The target is the phage gp6-like head-tail connector protein from Hyphomicrobiales.

Target sequence: MTATVIERPEQEPVSLIDMKTYLRVCDDGDDDLIASLITAARVAIETTTGRLMMRQTWRLVLDRWPQGRILRVPIGPLLGLAAARVADVGGGLQAVPPGYFVVDVLSGAGRIALGPDVPAPGLSTAGIELDLVVGYGTDPERVPMPMRQALRQLVAGWYERRGDTAAAATLPAEVAALLAPYRPMRL

Starting minibinder: GDDDDYEEYRSFVISYLQNMIEELIEIAELVKGNPEDKSFLFFAIKEVLKEEFEEKLGDGDDDDDDDFNPFDDPDIADKFDEFEDVIFN

Structure prediction before any mutation:
């Protein structure tokens, strides 16, 4: 299974204006830096949790369907299935109606059940493409408050300590605690 | 079974991380600001991501776990080298 981003978020979970208010920054001289730190903090949180804060589209490429015909999606929250394509025996990718799938959009579950009419791939590798819409939506206020606060604290820490790379190199314990409920469990 | 699940997980993590680093590269290319600020951004982000993945995958209570660290993967190392080049060149 591989993943490729197809459509990145159009908005950040915390606006530049809201972030400047949090930092108590009154002028515009650092706007480009602060905007970059907001995006970097979102990417860091999304990378380490697998929880996409803002709506975005990812393409999953699979070689085969799961034996139980229930696909567990490793990123979320799952909002929907935008497109599906399956290779025929000639290797051509054919559109499969998204309505042939049952998509579990409940947060944290991240499951897609295959309906009976979903074909098997005609290729042994990369014969399945799924375009998934993931994230908490387009409204930043739908992002869990702890994740938004973790983002603010990451940006604040980086901004205040930008002259001291050693101090900025570790995830603050308070940020790790805010994110702990959203991290995938490993046994 | 279990080896297939592991290989699918490993392949997913590598590709997911590559896409996320690519977004950081694009942000760095758009920011034409102070070189010291860009250098700081690179170092801080790289170390935070590396530390978080090492902690997440290296849980000492999991004797059955494989020693998978995505930052040892050549494709990830290449992406960070690209990120570094954009920052410093």
């Amino acid at each position: 299974m591989t993943a490729t981003v197809i459509e990145r978020p159009e908005q950040e979970p915390v606006s530049l204006i809201d972030m400047k208010t949090y930092l108590r920054v009154c002028d515009d001289g650092d706007d480009d830096l602060i905007a970059s730190l907001i995006t970097a903090a979102r990417v860091a949180i999304e990378t380490t949790t697998g929880r996409l804060m803002m709506r975005q589209t990812w393409r999953l490429v699979l070689d085969r369907w799961p034996q139980g015909r229930i696909l567990r999606v490793p990123i979320g929250p799952l909002l929907g299935l935008a497109a599906a394509r399956v290779a025929d025996v000639g290797g051509g990718l054919q559109a499969v109606p998204p309505g042939y799938f049952v998509v579990d959009v409940l947060s944290g579950a991240g499951r897609i059940a295959l309906g009976p009419d979903v074909p098997a791939p005609g290729l042994s590798t990369a014969g399945i493409e799924l375009d998934l819409v993931v994230g908490y939506g387009t409204d930043p206020e739908r992002v869990p408050m702890p994740m938004r606060q973790a983002l603010r604290q990451l940006v604040a820490g980086w901004y205040e300590r930008r002259g001291d790379t050693a101090a900025a190199a570790t995830l603050p314990a308070e940020v790790a605690a805010l994110l702990a409920p959203y991290r995938p469990m490993r046994l | 079974g279990d080896d297939d699940d592991y290989e699918e997980y490993r392949s997913f993590v590598i590709s997911y991380l590559q896409n996320m680093i690519e977004e950081l590269i694009e942000i760095a290319e758009l920011v034409k600001g102070n070189p010291e600020d860009k250098s700081f951004l690179f170092f801080a982000i790289k170390e935070v991501l590396k530390e978080e993945f090492e902690e997440k995958l290296g849980d000492g209570d999991d004797d059955d776990d494989d020693d998978f660290n995505p930052f040892d993967d050549p494709d990830i190392a290449d992406k960070f080298d690209e990120f570094e080049d954009v920052i410093f060149n």

All structures and outcomes here were predicted computationally, and none was tested by experiment.

The first variant was Y16Q+L41R. In the binder's first helix, Tyr16 lay against target Thr47, Leu52, Trp58 and Ile75 and hydrogen-bonded to the Glu46 backbone, while Leu41, in the second helix, only grazed the target. Under these substitutions, predicted affinity fell sharply from that of the starting design, which remained the incumbent. No reliable complex emerged. Glutamine probably filled the greasy site poorly, though the new arginine could also have been responsible.

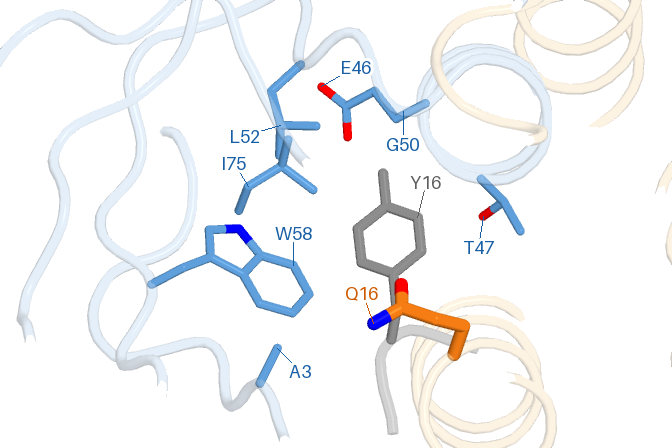
Y16Q near target Leu52, Trp58 and Ile75, with the old side chain gray, the new one orange and target residues blue. Dashes in these pictures mark polar contacts in a single prediction; only those that persist from model to model count as bonds in the text.

In L24V+E26K+L41M+L49A, the binder's outgoing Leu24 had touched target Ala40 and Val43, Glu26 had paired with target Arg8, and Leu49 had covered target Ala44 and Thr47. The variant was predicted to bind much more weakly than the incumbent. Met41 reached target Ser36, but Val24 kept only Val43, Ala49 lost contact, and Lys26 faced the positive Arg8. Thinner packing and charge repulsion plausibly added up.

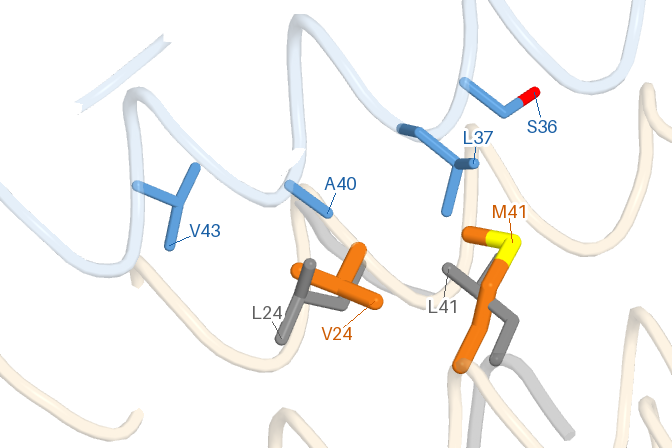
L24V and L41M beside target Ser36, Ala40 and Val43.

E23D+I27K+F40Y+L49A again shortened Leu49. It also replaced binder Glu23, salt-bridged to target Arg8 and Arg42; Ile27, resting on target Ser36 and Thr39; and Phe40, set among target Trp158, Arg162 and Thr165. In silico, this greatly lowered affinity, and the binder could not be placed with confidence. With four contacts altered together, the blame could not be divided.

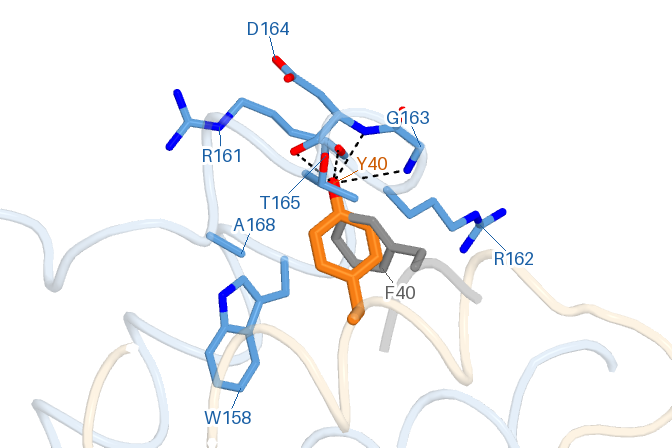
F40Y near target Trp158, Arg162 and Thr165.

E8K+A44K put lysines at binder Glu8, which brushed target Met1 and Arg64, and Ala44, which touched target Trp158. The complex was predicted to form about as readily as before, so the incumbent stayed. Lys44 kept the tryptophan contact and hydrogen-bonded to the backbone of target Ala167 and Ala168. Binder Phe40 and Phe43 lost some packing, perhaps cancelling that gain.

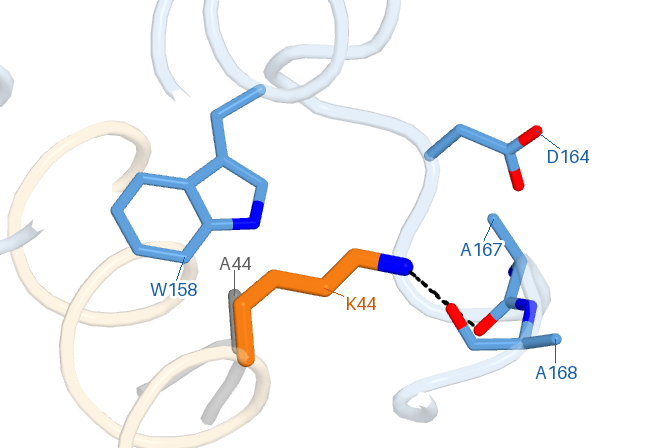
A44K with target Trp158, Ala167 and Ala168.

D37E+F53E changed two residues of the second helix: Asp37, against target Leu33, and Phe53, against target Thr47. Modelled affinity hardly moved, and neither substitution was kept. Glu37 sat near the like-charged target Asp30, and Glu53 made no lasting contact. The ring at binder position 53 apparently contributed little.

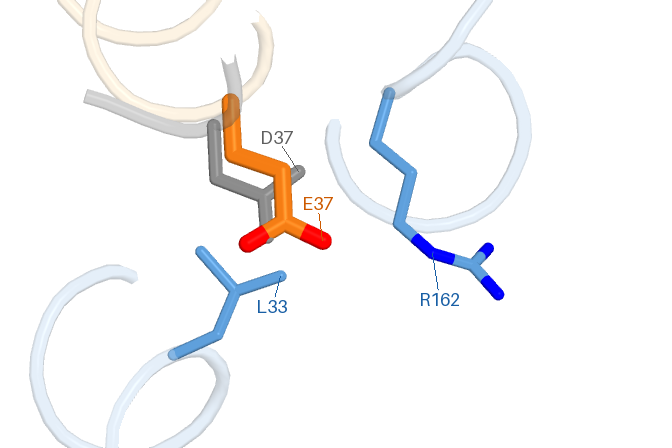
D37E near target Leu33 and Arg162.

M20L+G33L involved binder Met20, which lay on target Val43, Glu46, Thr47 and Trp58, and Gly33, a loop residue with no persistent contact. This variant was predicted to bind more strongly and became the incumbent. Leu20 kept all those partners except Trp58, and the binder's new Leu33 settled against target Asp32 and Leu33. The loop's added nonpolar surface was a plausible cause, although leucine may also have suited helical position 20 better.

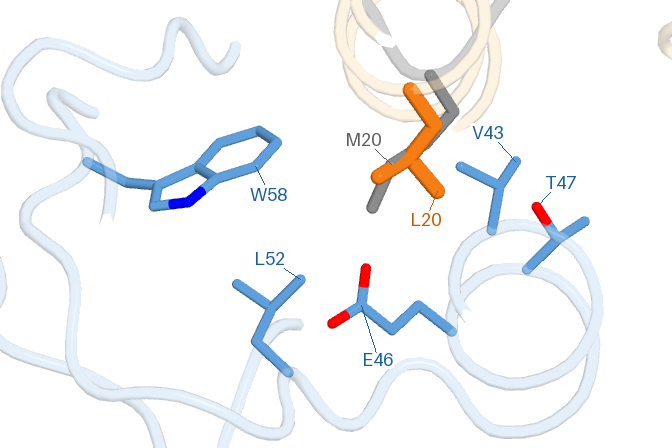
M20L against target Val43, Glu46, Thr47 and Trp58.

Y6R+S11E+Y16F altered binder Tyr6, away from the interface, Ser11, which skimmed target Met1 and Thr2, and Tyr16 in its hydrophobic site. Computed affinity was essentially unaltered, and the incumbent stood. Arg6 stayed clear, and Glu11 hydrogen-bonded to the target's Met1 backbone. Phe16 gave up the hydrogen bond to target Glu46 but retained most of the packing, suggesting that the ring mattered more than its hydroxyl.

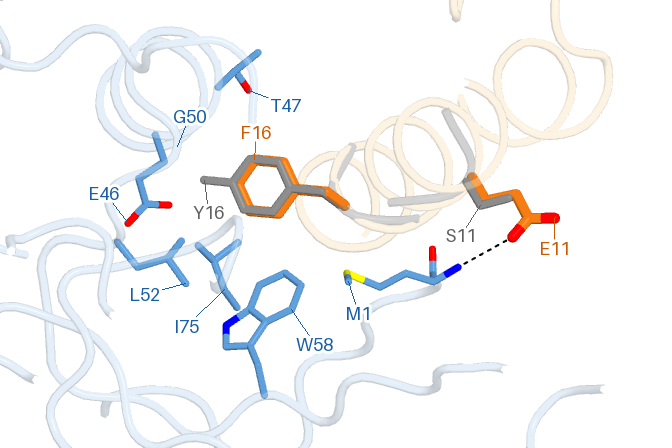
Y16F and S11E with target Met1, Glu46, Leu52 and Trp58.

In E8R+S15P+E36D+E47K, binder Glu8 had touched target Met1, Ser15 had hydrogen-bonded to the target's Ala3 backbone, Glu36 had been marginal, and Glu47 had met target Ala169. The complex was expected to form far less readily, and no dependable pose was found. Proline was the natural suspect, since it disrupts helices and cannot replace serine's hydroxyl, but it was never tried alone.

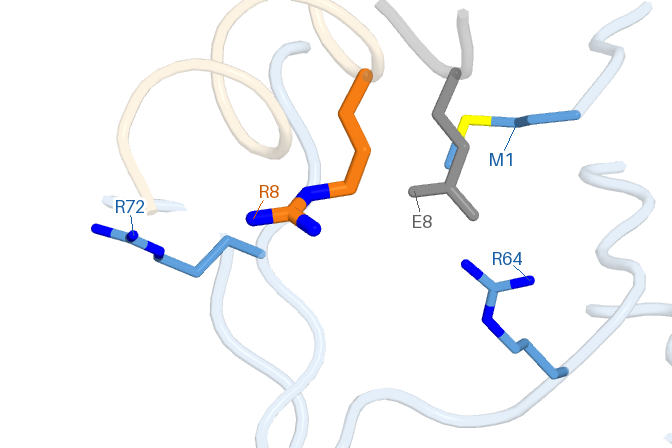
E8R near target Met1, Arg64 and Arg72.

E8Y+F12Q+E47R+K56M revisited Glu8 and Glu47. It also replaced binder Lys56, near target Arg183, and Phe12, which packed against target Ala3, Pro74 and Ile75 and made a backbone hydrogen bond with Met1. Predicted affinity dropped steeply, with no credible binding arrangement. Losing the Phe12 ring probably uncovered a hydrophobic patch, though this variant also shared a positive residue at 47 with the previous one.

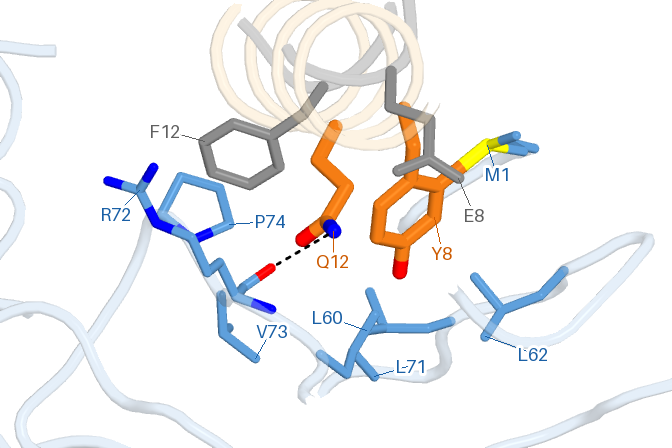
F12Q and E8Y near target Met1, Val73 and Pro74.

E22S+L33Y+F40Y+I45E changed the binder's peripheral Glu22, its loop Leu33, Phe40 beside target Trp158, and Ile45, which covered target Ala40 and Ala44. The variant was predicted to bind far more weakly, and its placement was unresolved. Burying a carboxylate against alanines would be costly. F40Y had now appeared in two large losses, both times with other suspects present.

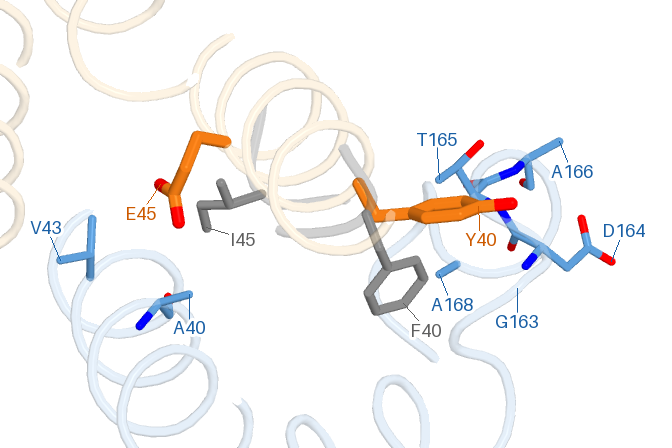
F40Y and I45E near target Ala40, Val43 and Thr165.

Y16R+L20N+L24Y replaced a stripe along the binder's first helix, running from target Trp58 and Ile75 past Thr47 and Val43 to Ala40. In silico, affinity was much reduced, and no convincing complex formed. Arginine and asparagine likely suited this nonpolar surface badly, and tyrosine may have been too bulky at 24.

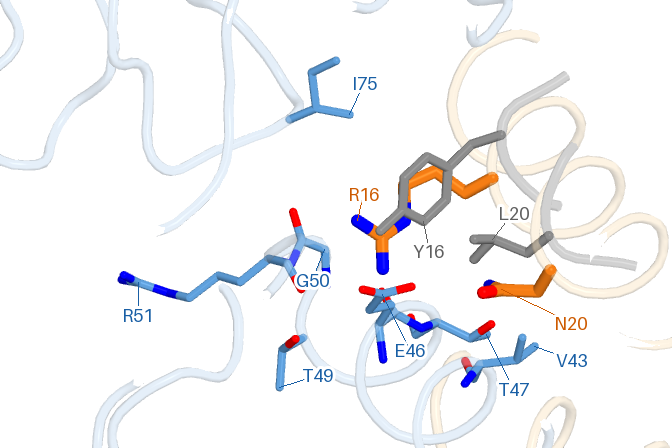
Y16R and L20N near target Val43, Thr47 and Ile75.

L33H+F43L exchanged the loop leucine, which lay on target Asp32 and Leu33, and binder Phe43, which scarcely reached target Thr165. The complex was predicted to form less readily than the incumbent's. His33 hydrogen-bonded to target Ser36 but left target Leu33, while Leu43 packed against Thr165. Two backbone hydrogen bonds disappeared elsewhere, and the new contacts seemingly did not compensate.

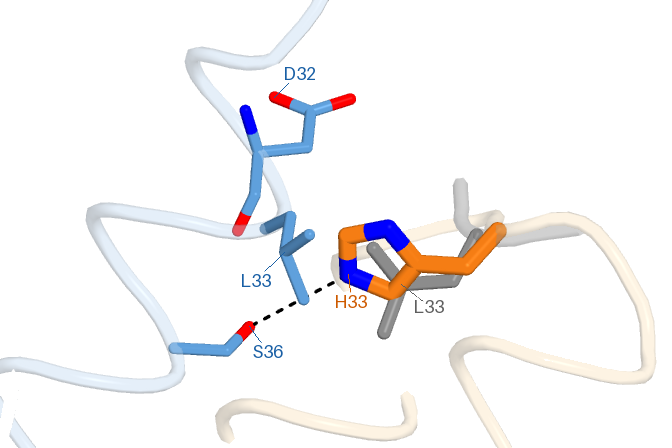
L33H with target Asp32, Leu33 and Ser36.

L41F+E51Q+K56R fell within the second helix, where Leu41 touched target Ser36, Glu51 touched target Thr170, and Lys56 sat near target Arg183. Modelled affinity rose, making this the new incumbent. Phe41 spanned target Ser36 and Ala40, while Gln51 largely withdrew. Arg56 still faced a like charge, but hydrogen-bonded to the target's Thr48 backbone and reached Leu187. Either the larger ring or the arginine could have supplied the gain.

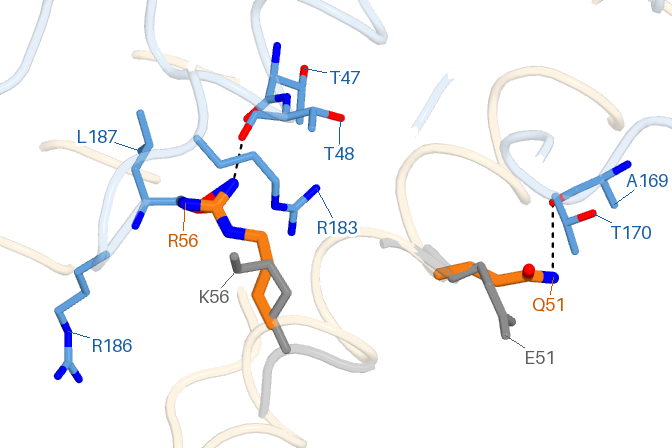
K56R and E51Q with target Thr48, Thr170, Arg183 and Leu187.

E26D+F43K+Q51V+R56Y removed that arginine, shortened binder Glu26, the partner of target Arg8, and changed the marginal Phe43 and Gln51. The variant was predicted to bind less strongly than the incumbent. Asp26 preserved the salt bridge, Lys43 and Val51 stayed marginal, and Tyr56 packed against target Thr48, Arg183 and Pro184, trading the Thr48 backbone hydrogen bond for one to Arg183. These contacts did not clearly explain the decline.

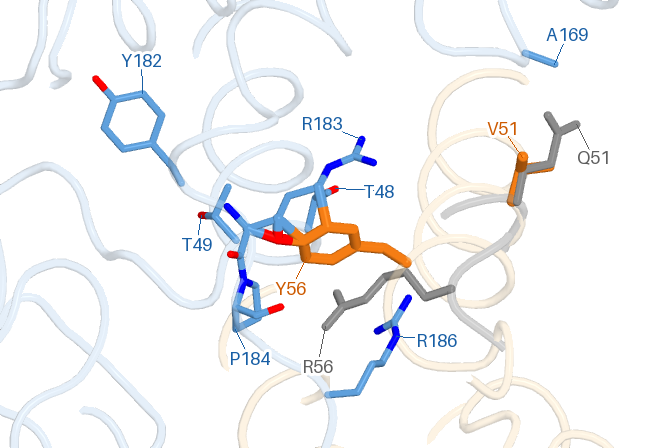
R56Y and Q51V with target Thr48, Ala169, Arg183 and Pro184.

E8Q+I27Q+A44L+E52I gave up two salt bridges, from binder Glu8 to target Arg64 and from Glu52 to target Arg183. Binder Ile27 had rested on target Thr39, and Ala44 had by now only grazed target Trp158. In silico, affinity increased, and the variant took over as incumbent. Gln8 made little contact, but Gln27 hydrogen-bonded to target Ser36 and Thr39, Leu44 packed on target Trp158 and Ala168, and Ile52 covered target Ala44 and Thr47. Together, better polar matching and fuller packing seemed to outweigh the lost charge pairs.

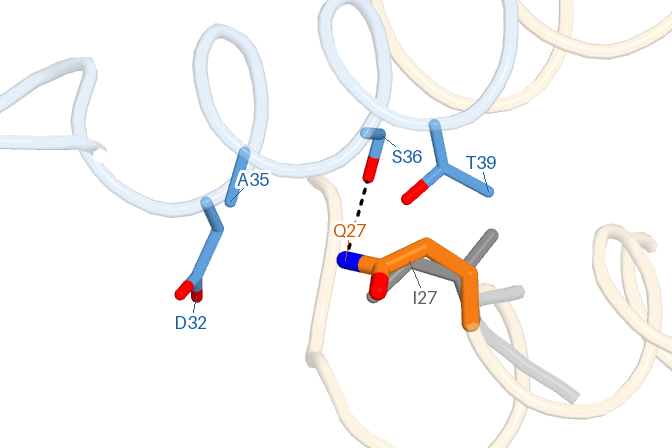
I27Q with target Ser36 and Thr39.

E22L+F40H+I52V+F53M changed binder Glu22, at the fringe near target Arg8; Phe40, surrounded by target Leu37, Trp158, Arg162, Thr165 and Ala168; and Ile52 and Phe53, both on target Thr47. The complex was predicted to form much less readily. His40 retained only Arg162, Val52 shifted toward target Thr48 and Leu171, Met53 lost contact, and Leu22 stayed marginal. Since removing Phe53 had been tolerated earlier, the smaller, more polar ring at 40 was the likeliest cause.

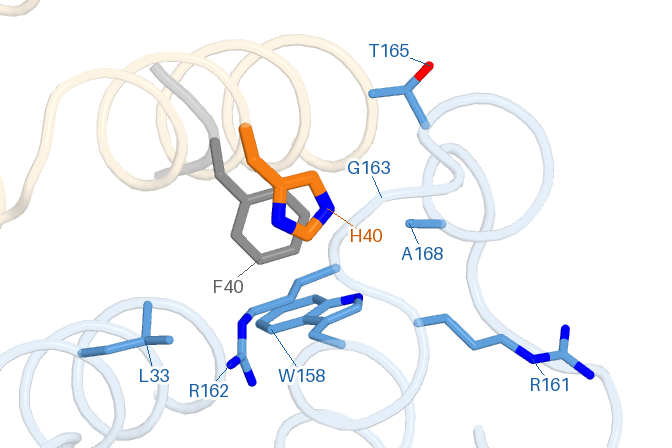
F40H near target Trp158, Arg162 and Thr165.

The best design was therefore the one carrying M20L+G33L, L41F+E51Q+K56R and E8Q+I27Q+A44L+E52I. It ranked far above the start in predicted binding and had a confidently modelled interface.

Final sequence: GDDDDYEQYRSFVISYLQNLIEELIEQAELVKLNPEDKSFFFFLIKEVLKQIFEERLGDGDDDDDDDFNPFDDPDIADKFDEFEDVIFN

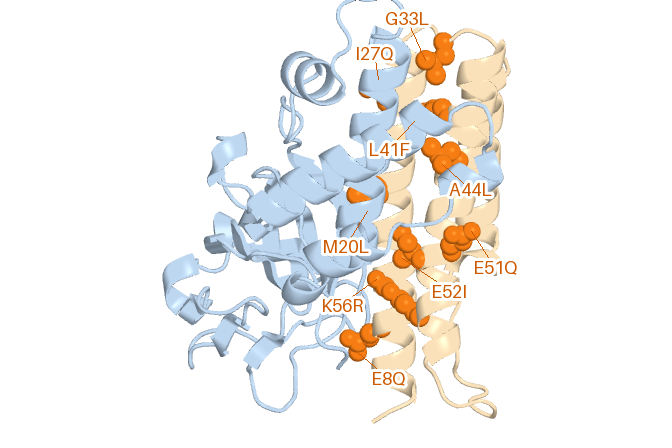
The final complex, with the target pale blue, the binder pale orange and side chains that differ from the start as orange spheres.

For this target, the predictions favored two helices with well-filled hydrophobic faces, although no substitution was tested alone. The first helix did best with Phe12 by target Pro74 and Ile75, an aromatic ring at 16 by target Trp58, and leucines at 20 and 24 around target Val43. The second favored Phe40 and Leu44 against target Trp158, with Phe41, Ile45, Leu49 and Ile52 along the target helix from Ser36 to Thr47. A loop leucine at 33 extended the packing.

Polar residues were favored where they had specific partners: binder Ser15 and Asn19 on the target's N-terminal backbone, Glu23 and Glu26 opposite target Arg42 and Arg8, Gln27 at target Ser36 and Thr39, and Arg56 at the target's Thr48 backbone. The predictions argued against polar replacements at binder positions 12, 16, 20 and 45, smaller side chains at 24 and 49, tyrosine or histidine at 40, proline at 15, and positive charge at 26 or 47.